# Reading a Minibinder Interface on Flavodoxin

The target is flavodoxin from Peptacetobacter hominis.

Target sequence: MIRLSKSAVIYFSRAEENYFDGALRYIEKGNTKVIAEKIADETNADIFEIKMLNPYSDNYRTCTEQAKEDLQKGIRPEIEIELKNLDGYTTVYLGYPNYWNTIPMPVLSAIEKFNWDGITICPFCTHEGSGLGCSVKDIQKAAKGASVSEAISIYGSQRDKSDDIIKSWIGRIQK

Starting minibinder sequence: QESKKSKLKKKLERLLEEYQDISATADEDDDEDVEKLREMFDEMMEAADEMDDEEALDMLEAFFFRP

Predicted starting complex, target first:
């Protein structure tokens, strides 16, 4: 008997600068992390964060430039994740912000660490207008052996009002 | 009387609006839809580089890079 139905959430997130009443400040919980936690709560999935060993700069412009350079050069930044393999999982919810029209390069680093045979990847992307970009195709290309479900994109600014659309999405892809 | 930069900025703004419209109805699995989004992204990046202007770079960063 092999009745296993186990899900993981794997995500990359960055705390974001916010302006409130004319001041910029860092928030401790990034948009993608908020969404990842909602998905894990809804599905009872195990949750794992992709951490860069050398994070991008806290300075917004420097961060965007570092990420763009990694993308243009095909650099796979070093990452750590407290997950050795995907044994026992059938579904992975893969979360990321849209970085320059696609997945962040640290996410690509994480994808390349695992064997995806028999796994369904369910992408969720945070953004502020760019949607999914090319991210789903780039995931399909990188995660050989996986099936890729319908993706969802969520405005980061709407993260706290996303419960119903997340529930609806999970209901659609679990069928 | 309109400067080259001003024309490029208007072009960039139009491309961003068109990108949003196409993205809203694009099939994320369709090669033609995704290639169109990639081509539009490349065109916007080229326009911003040609302008060599902080405002153009800020606009693209805000749209294509929000952590």
């Amino acid at each position: 008997m092999i009745r296993l139905s186990k899900s993981a959430v794997i995500y990359f997130s960055r705390a974001e600068e916010n302006y409130f009443d004319g001041a910029l400040r860092y928030i401790e919980k990034g948009n993608t992390k908020v969404i990842a936690e909602k998905i894990a709560d809804e599905t009872n999935a195990d949750i794992f964060e992709i951490k860069m060993l050398n994070p991008y700069s806290d300075n917004y412009r420097t961060c965007t430039e570092q990420a763009k350079e990694d993308l243009q050069k095909g650099i796979r930044p070093e990452i750590e994740i407290e997950l050795k393999n995907l044994d026992g999982y059938t579904t992975v919810y893969l979360g990321y912000p849209n970085y320059w029209n696609t997945i962040p390069m640290p996410v690509l680093s994480a994808i390349e660490k695992f064997n995806w045979d028999g796994i369904t990847i369910c992408p969720f992307c945070t953004h502020e207008g760019s949607g999914l970009g090319c991210s789903v195709k780039d995931i399909q290309k990188a995660a050989k052996g996986a099936s890729v479900s319908e993706a969802i994109s969520i405005y980061g600014s709407q993260r706290d009002k996303s419960d119903d659309i997340i529930k609806s999405w999970i209901g659609r892809i679990q069928k | 009387q309109e400067s080259k930069k001003s024309k490029l900025k208007k072009k960039l703004e139009r491309l961003l609006e068109e990108y949003q419209d196409i993205s809203a109805t694009a099939d994320e699995d369709d090669d033609e839809d995704v290639e169109k989004l990639r081509e539009m992204f490349d065109e916007m990046m080229e326009a911003a580089d040609e302008m060599d202007d902080e405002e153009a770079l800020d606009m693209l960063e805000a749209f294509f890079f929000r952590p």

The structures and the verdicts on binding below all come from computer modelling; nothing here has been measured in a lab.

## Helices 2 and 3 near Trp100

Trial 1. What happens with three swaps at once: Asp29→Glu in the loop before helix 2, Phe41→Val in helix 2 and Phe64→Leu in helix 3?

Result: predicted affinity falls by a large margin, and the parent stays. Phe41 packs on the target's Trp100 and Asn101, while Val41 reaches only Asn101. Phe64 packs on Trp100, Asn101 and Ser130; Leu64 keeps Trp100 and the backbone pairing with it. Asp29's side-chain H-bond to Gln140 gives way to a backbone H-bond from Glu29 to Lys137. The likeliest reason is the lost aromatic bulk, though the swaps can't be separated.

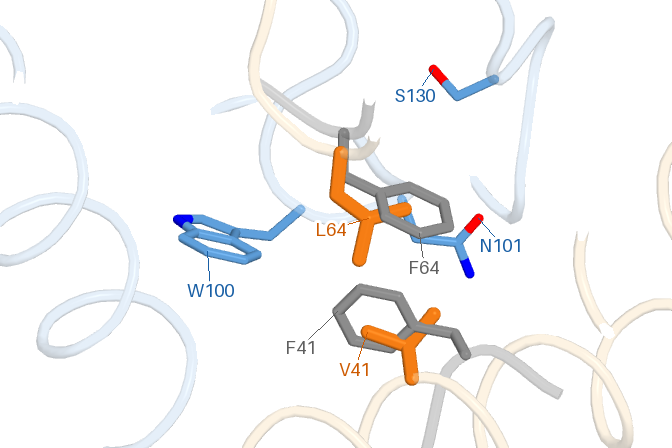
Binder swaps Phe41→Val and Phe64→Leu near target residues Trp100, Asn101 and Ser130, with the old side chains gray, the new ones orange and the target blue. In every panel, a dashed line is a polar contact in that particular model; some don't hold up in repeat predictions, and the text doesn't count them.

Trial 2. Can position 64 take a different aromatic? The swaps are Phe64→Tyr and, in helix 1, Gln20→Ala.

Result: the pair is predicted to be strongly deleterious, so the parent is unchanged. Tyr64 still pairs with Trp100 through the backbone and packs on Trp100 and Ser130, but it loses Asn101. The binder's Tyr19 also stops packing on Asn101 and Ser130. Gln20 made only light contact with Gly129 and Tyr155, and Ala20 makes none that lasts. Tyrosine's extra polar hydroxyl may suit this packed spot poorly.

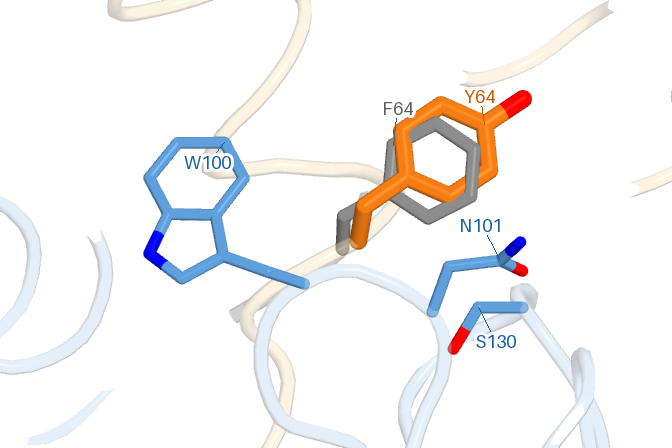
Binder swap Phe64→Tyr beside target residues Trp100, Asn101 and Ser130.

Trial 3. How does the parent respond to Gln20→Arg in helix 1 together with Asp58→Tyr and Phe64→Leu in helix 3?

Result: predicted affinity drops a long way, and none of the swaps is kept. Asp58 forms a salt bridge with the target's Arg61, which Tyr58 only grazes. Leu64 again holds Trp100 but not Asn101 or Ser130, and Arg20 finds no steady partner. Losing a negative charge opposite Arg61 probably hurts, alongside the smaller side chain at 64.

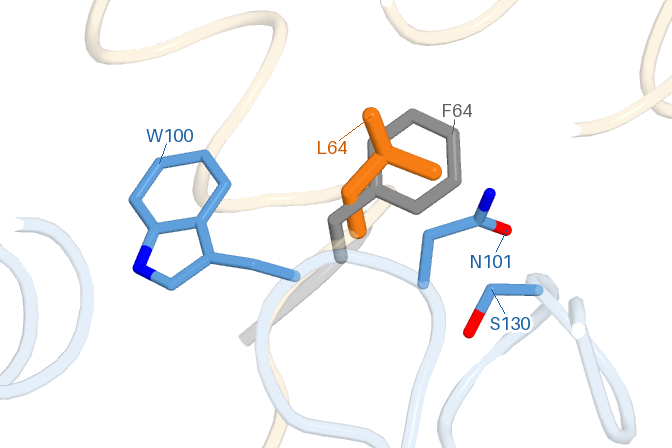
Binder swap Phe64→Leu beside target residues Trp100, Asn101 and Ser130.

Trial 4. What if the polarity changes at three places: Phe41→Asn in helix 2, and Asp58→Lys and Glu61→Gln in helix 3?

Result: this combination is predicted to be highly deleterious, and the parent remains. The model can't place the new side chains with confidence, so there are no new contacts to compare. In the parent, Phe41 packs on Trp100 and Asn101, Asp58 bridges to Arg61, and Glu61 both bridges to Arg61 and H-bonds to Thr64. One plausible cause is charge: Lys58 would put a positive group near the positive Arg61.

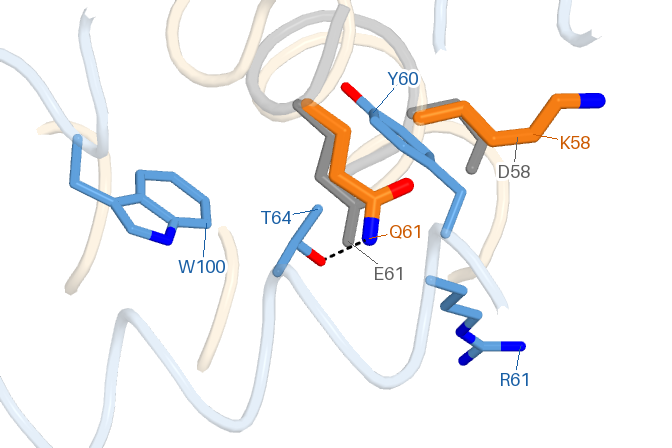
Binder swaps Asp58→Lys and Glu61→Gln near target residues Tyr60, Arg61, Thr64 and Trp100.

## The loops and the start of helix 1

Trial 5. Do larger side chains help in the loops? The swaps are Glu28→Arg, before helix 2, and Phe65→Tyr and Arg66→Tyr, after helix 3.

Result: predicted affinity falls, and the parent holds its place. Tyr66 gains a great deal, packing on the target's Tyr19, Thr126, His127, Glu128 and Gly156, with H-bonds to Asn31 and Glu128. Tyr65 loses Cys63 but adds an H-bond to Tyr99. Arg28 keeps Leu132 while losing Val136 and the side-chain H-bond to the backbone of Ala151. The contacts don't settle why the total is worse; more contacts need not mean tighter predicted binding.

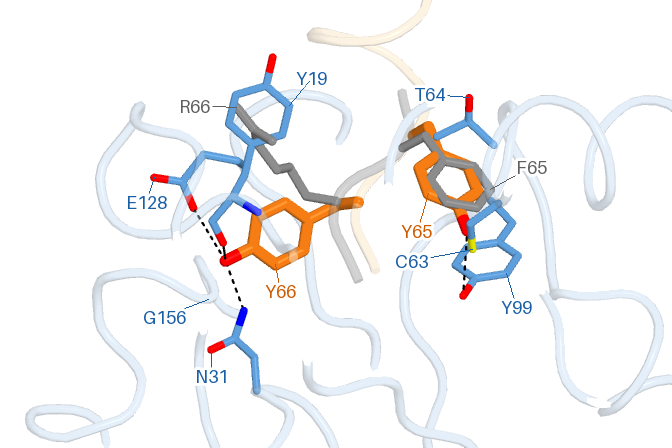
Binder swaps Phe65→Tyr and Arg66→Tyr near target residues including Tyr19, Asn31, Tyr99 and Glu128.

Trial 6. What do Tyr19→His and Gln20→Glu in helix 1 do alongside Pro67→Ser at the chain's end?

Result: the set is predicted to be beneficial, and all three swaps pass into the new parent. His19 keeps the H-bond to Asn101 and the packing on Ser130. Glu20 now packs on Gly129 and H-bonds to the target's Tyr155. Ser67 gives up Arg14, packs on Pro97 and keeps its backbone H-bond to Asn31. The new polar contact at Tyr155 may contribute, but the trial doesn't isolate it.

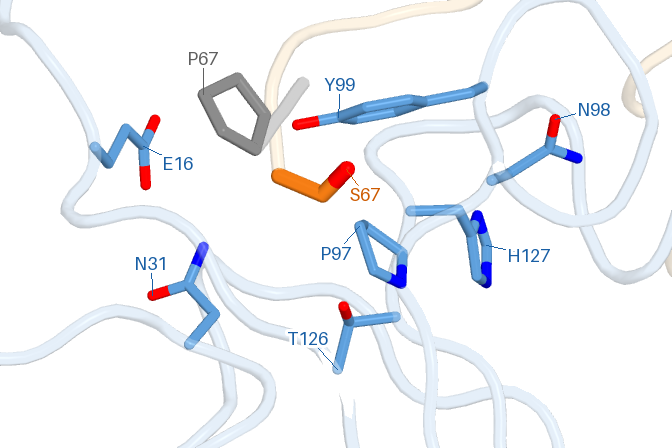
Binder swap Pro67→Ser near target residues including Asn31, Pro97, Asn98 and His127.

## Helix 3 near Arg61 and Thr64

Trial 7. Can an aromatic replace the acid at 61? The swaps are Glu61→Phe, Phe64→Leu and, in helix 2, Arg38→Val.

Result: predicted affinity falls sharply, so the parent stands. Phe61 retains its packing on Tyr60, Arg61, Thr64 and Trp100, but not the salt bridge with Arg61 or the H-bond to Thr64. Leu64 loses Asn101 and Ser130 once more, while Val38 still packs on Cys134. Phe61 has no charge to offer Arg61, which may add to the cost at 64.

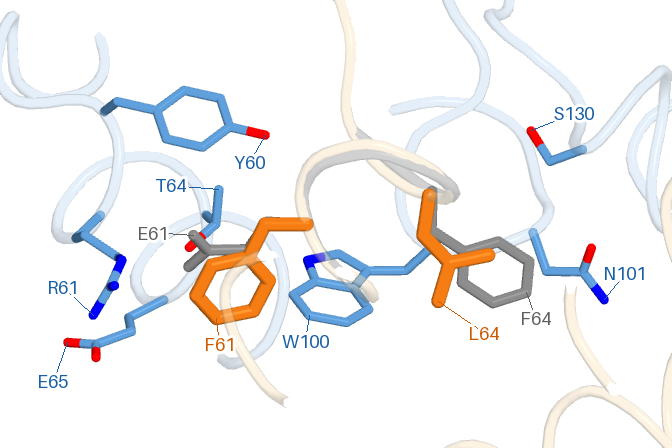
Binder swaps Glu61→Phe and Phe64→Leu near target residues including Arg61, Thr64, Glu65 and Trp100.

Trial 8. And a smaller hydrophobic residue? Here Glu61→Val and Phe64→Leu join Arg66→Lys in the loop.

Result: the trio is predicted to be severely deleterious, and nothing carries over. Val61 packs on Tyr60, Thr64 and Trp100 without the salt bridge to Arg61 or the H-bond to Thr64. Leu64 keeps only Trp100. Lys66 does gain a salt bridge with Glu128 and a side-chain H-bond to the backbone of the target's Tyr19. Those gains evidently don't offset the rest, perhaps because the charge at 61 and the bulk at 64 are both gone.

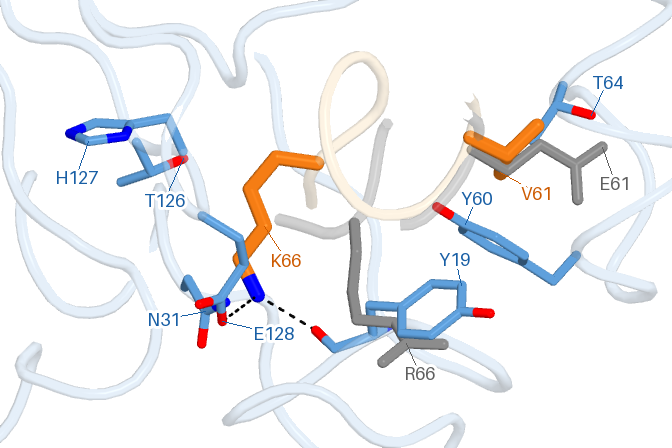
Binder swaps Glu61→Val and Arg66→Lys near target residues including Tyr19, Tyr60, Thr64 and Glu128.

Trial 9. What follows from Leu57→Gln and Ala62→Gly, both in helix 3?

Result: the pair is predicted to be neutral, and the parent is retained. Gln57 still packs on Arg61 and adds an H-bond to the target's Glu65. Gly62, like Ala62, only brushes Tyr60 and Glu128. With so little contact changed, a flat result is unsurprising.

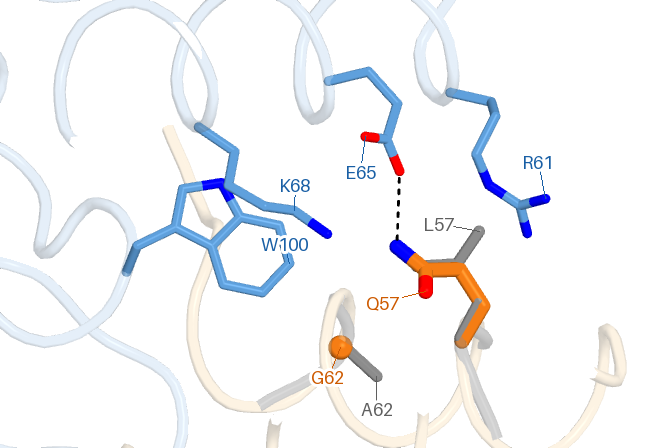
Binder swaps Leu57→Gln and Ala62→Gly near target residues Arg61, Glu65, Lys68 and Trp100.

## Helix 2 and the loop before it

Trial 10. Can one side chain grow while others shrink? The swaps are Leu37→Ala and Met45→Phe in helix 2, and Glu54→Asp in helix 3.

Result: predicted affinity falls heavily, and the parent is untouched. Phe45 keeps Lys68 and Trp100 and adds Leu71 and Gln72. Ala37, however, loses both the packing on Gly133 and the backbone H-bond to Asn101, and His19 loses its contacts with Asn101 and Ser130. Asp54 keeps its salt bridge with Arg61 but sits near the like-charged Glu65. Alanine's small size may explain part of the loss.

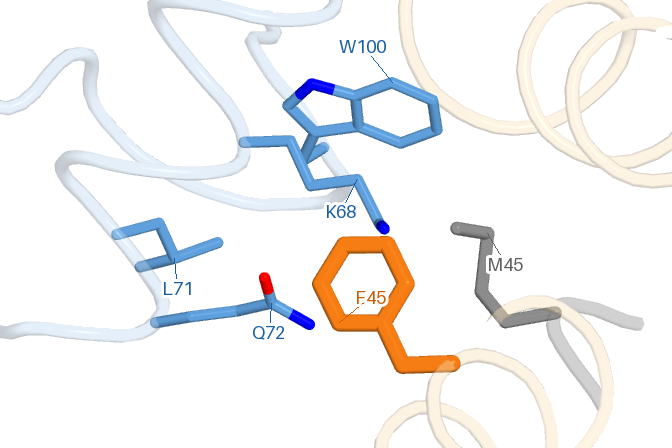
Binder swap Met45→Phe near target residues Lys68, Leu71, Gln72 and Trp100.

Trial 11. What do Glu28→Pro in the loop and Arg38→Gln in helix 2 do together?

Result: predicted affinity rises, and both swaps enter the new parent. Pro28 still packs on Leu132 and Val136, though the side-chain H-bond to the backbone of Ala151 is gone. Gln38 packs on Cys134 just as Arg38 did. The listed contacts show no gain, so they leave the improvement unexplained.

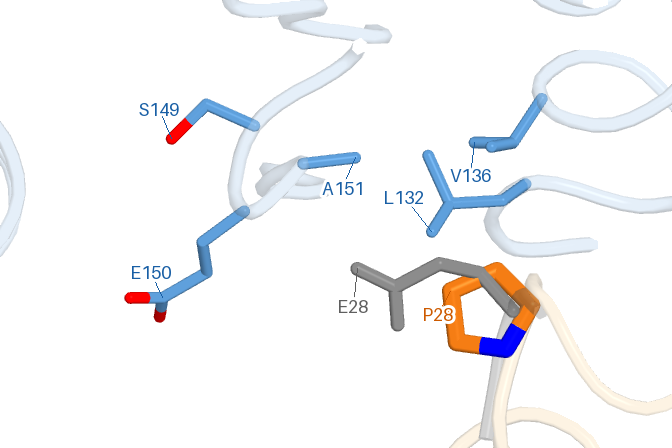
Binder swap Glu28→Pro near target residues Leu132, Val136, Ser149, Glu150 and Ala151.

## Helix 3 and the chain's end

Trial 12. Is less side chain enough here? The swaps are Glu61→Asp in helix 3, Arg66→Gly in the loop after it, and Ile22→Leu in helix 1.

Result: the three are predicted to be beneficial together and become part of the new parent. Asp61 gives up packing on Arg61 and Trp100 but keeps the salt bridge with Arg61 and the H-bond to Thr64. Arg66 had packed on the target's Tyr19; Gly66 instead pairs with Asn98 through the backbone. Neither Ile22 nor Leu22 steadily touches the target. A shorter acid that still meets Arg61 fits the result, without proving the cause.

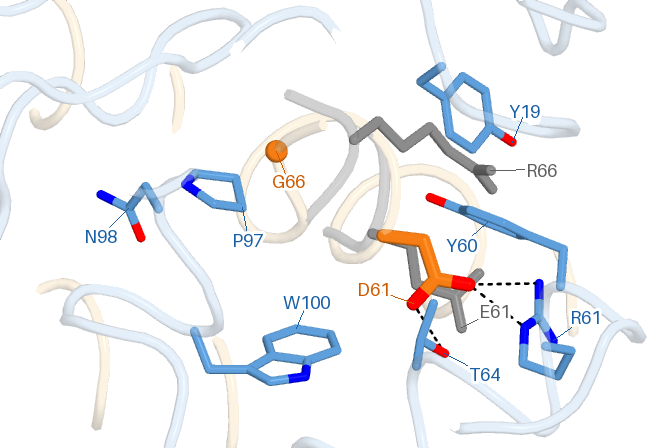
Binder swaps Glu61→Asp and Arg66→Gly near target residues including Tyr19, Arg61, Thr64 and Asn98.

Trial 13. What if Glu2→Ser near the chain's start joins Asp29→Leu in the loop and Asp61→Ser in helix 3?

Result: predicted affinity collapses, and the parent stays. The new side chains can't be placed confidently. Glu2 had no steady target contact to lose, whereas Asp29 H-bonds to Gln140 and Asp61 meets Arg61 and Thr64. Leu29's nonpolar side chain cannot replace that H-bond to Gln140, a possible part of the problem.

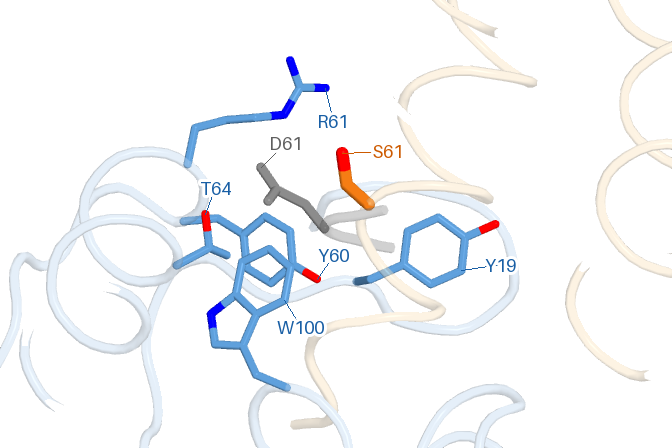
Binder swap Asp61→Ser near target residues Tyr19, Tyr60, Arg61, Thr64 and Trp100.

## Helices 1 and 3 at their edges

Trial 14. Does helix 1 need its acid? The swaps are Glu20→Asn and, in helix 3, Leu57→Met.

Result: there is no clear predicted change, so the parent is kept. Asn20 holds the H-bond to Tyr155 and adds a side-chain H-bond to the backbone of Gly129. Met57 only skims Arg61 and Glu65, and Glu54 loses its salt bridge with Arg61. Asn20 is still polar, which may be what Tyr155 requires.

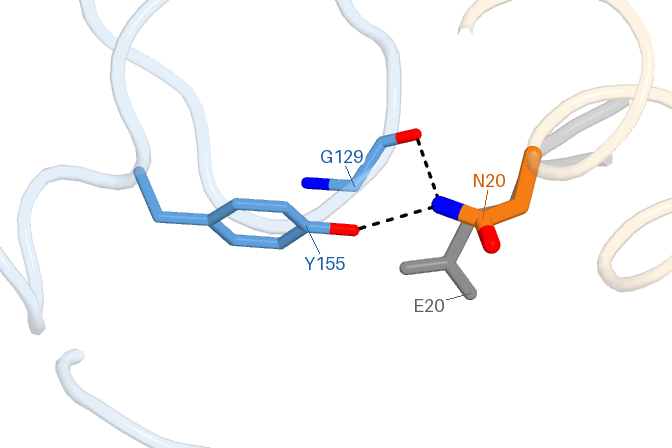
Binder swap Glu20→Asn near target residues Gly129 and Tyr155.

Trial 15. How do Leu57→Gln and Asp61→Ser, both in helix 3, behave as a pair?

Result: predicted affinity stays about level, and neither swap is adopted. Ser61 loses the salt bridge with Arg61 and the H-bond to Thr64, but H-bonds to Tyr60 and packs on Trp100. Gln57 trades its packing on Arg61 for an H-bond to Lys68. New polar contacts may balance the lost charge.

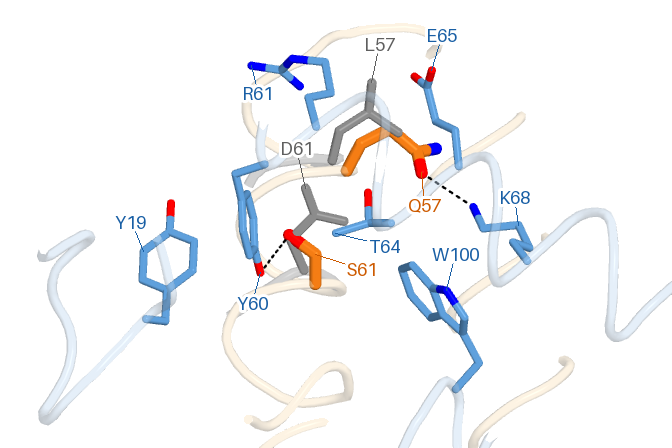
Binder swaps Leu57→Gln and Asp61→Ser near target residues including Tyr60, Arg61, Thr64 and Lys68.

Trial 16. What comes of Glu54→Pro, Leu60→Val and Ala62→Gly, all in helix 3?

Result: the set is predicted to be deleterious, and the parent remains. Pro54 loses the salt bridge with Arg61, Val60 still packs on Trp100, and Gly62 only grazes the target's Tyr19, where Ala62 had packed. The same salt bridge vanished in the Asn20 and Met57 trial at no predicted cost, so its loss alone is a weak explanation. The cause stays open.

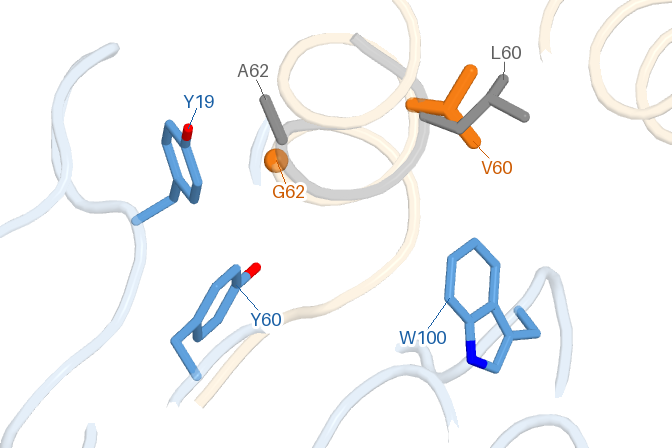
Binder swaps Leu60→Val and Ala62→Gly near target residues Tyr19, Tyr60 and Trp100.

## The whole interface

The best design overall is the parent set by Ile22→Leu, Glu61→Asp and Arg66→Gly, which also carries His19, Glu20, Pro28, Gln38 and Ser67. Its predicted gain over the starting design is large.

Best design sequence: QESKKSKLKKKLERLLEEHEDLSATADPDDDEDVEKLQEMFDEMMEAADEMDDEEALDMLDAFFFGS

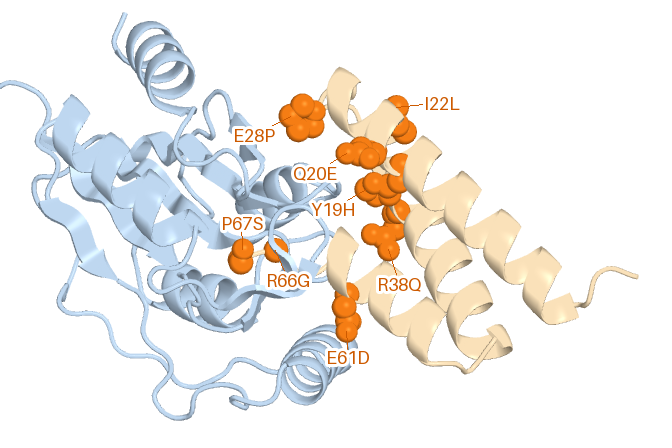
The whole final complex, with the target pale blue, the binder pale orange and the side chains that differ from the start as orange spheres.

## What this target wants from a binder

The predictions favor large aromatics around Trp100: Phe41, Phe64 and Phe65. Every trial that replaced one fell, with Leu64 recurring in several, though other swaps always came along. Leu37 and Met45 support this region, and shrinking Leu37 is a risk.

Facing Arg61, they favor acid at 58, where Tyr and Lys both accompanied large falls. Position 61 suits a short acid; Ser passed once without loss, while Phe and Val appeared only in failing sets that also carried Leu64. Glu54 is a reasonable acid to keep, but its importance is unclear. Position 57 is forgiving, since Gln and Met were both neutral.

Near Tyr155, a polar residue at 20 looks suitable, either Glu or Asn. In the loop before helix 2, Asp29 is best left alone, and Pro28 keeps useful packing on Leu132 and Val136. At the chain's end, compact Gly66 and Ser67 accompany gains, whereas Tyr66 and Lys66 made more contacts in sets that fell. What to avoid, then, is trimming the aromatics, placing positive charge opposite Arg61, and judging a swap by its number of contacts alone.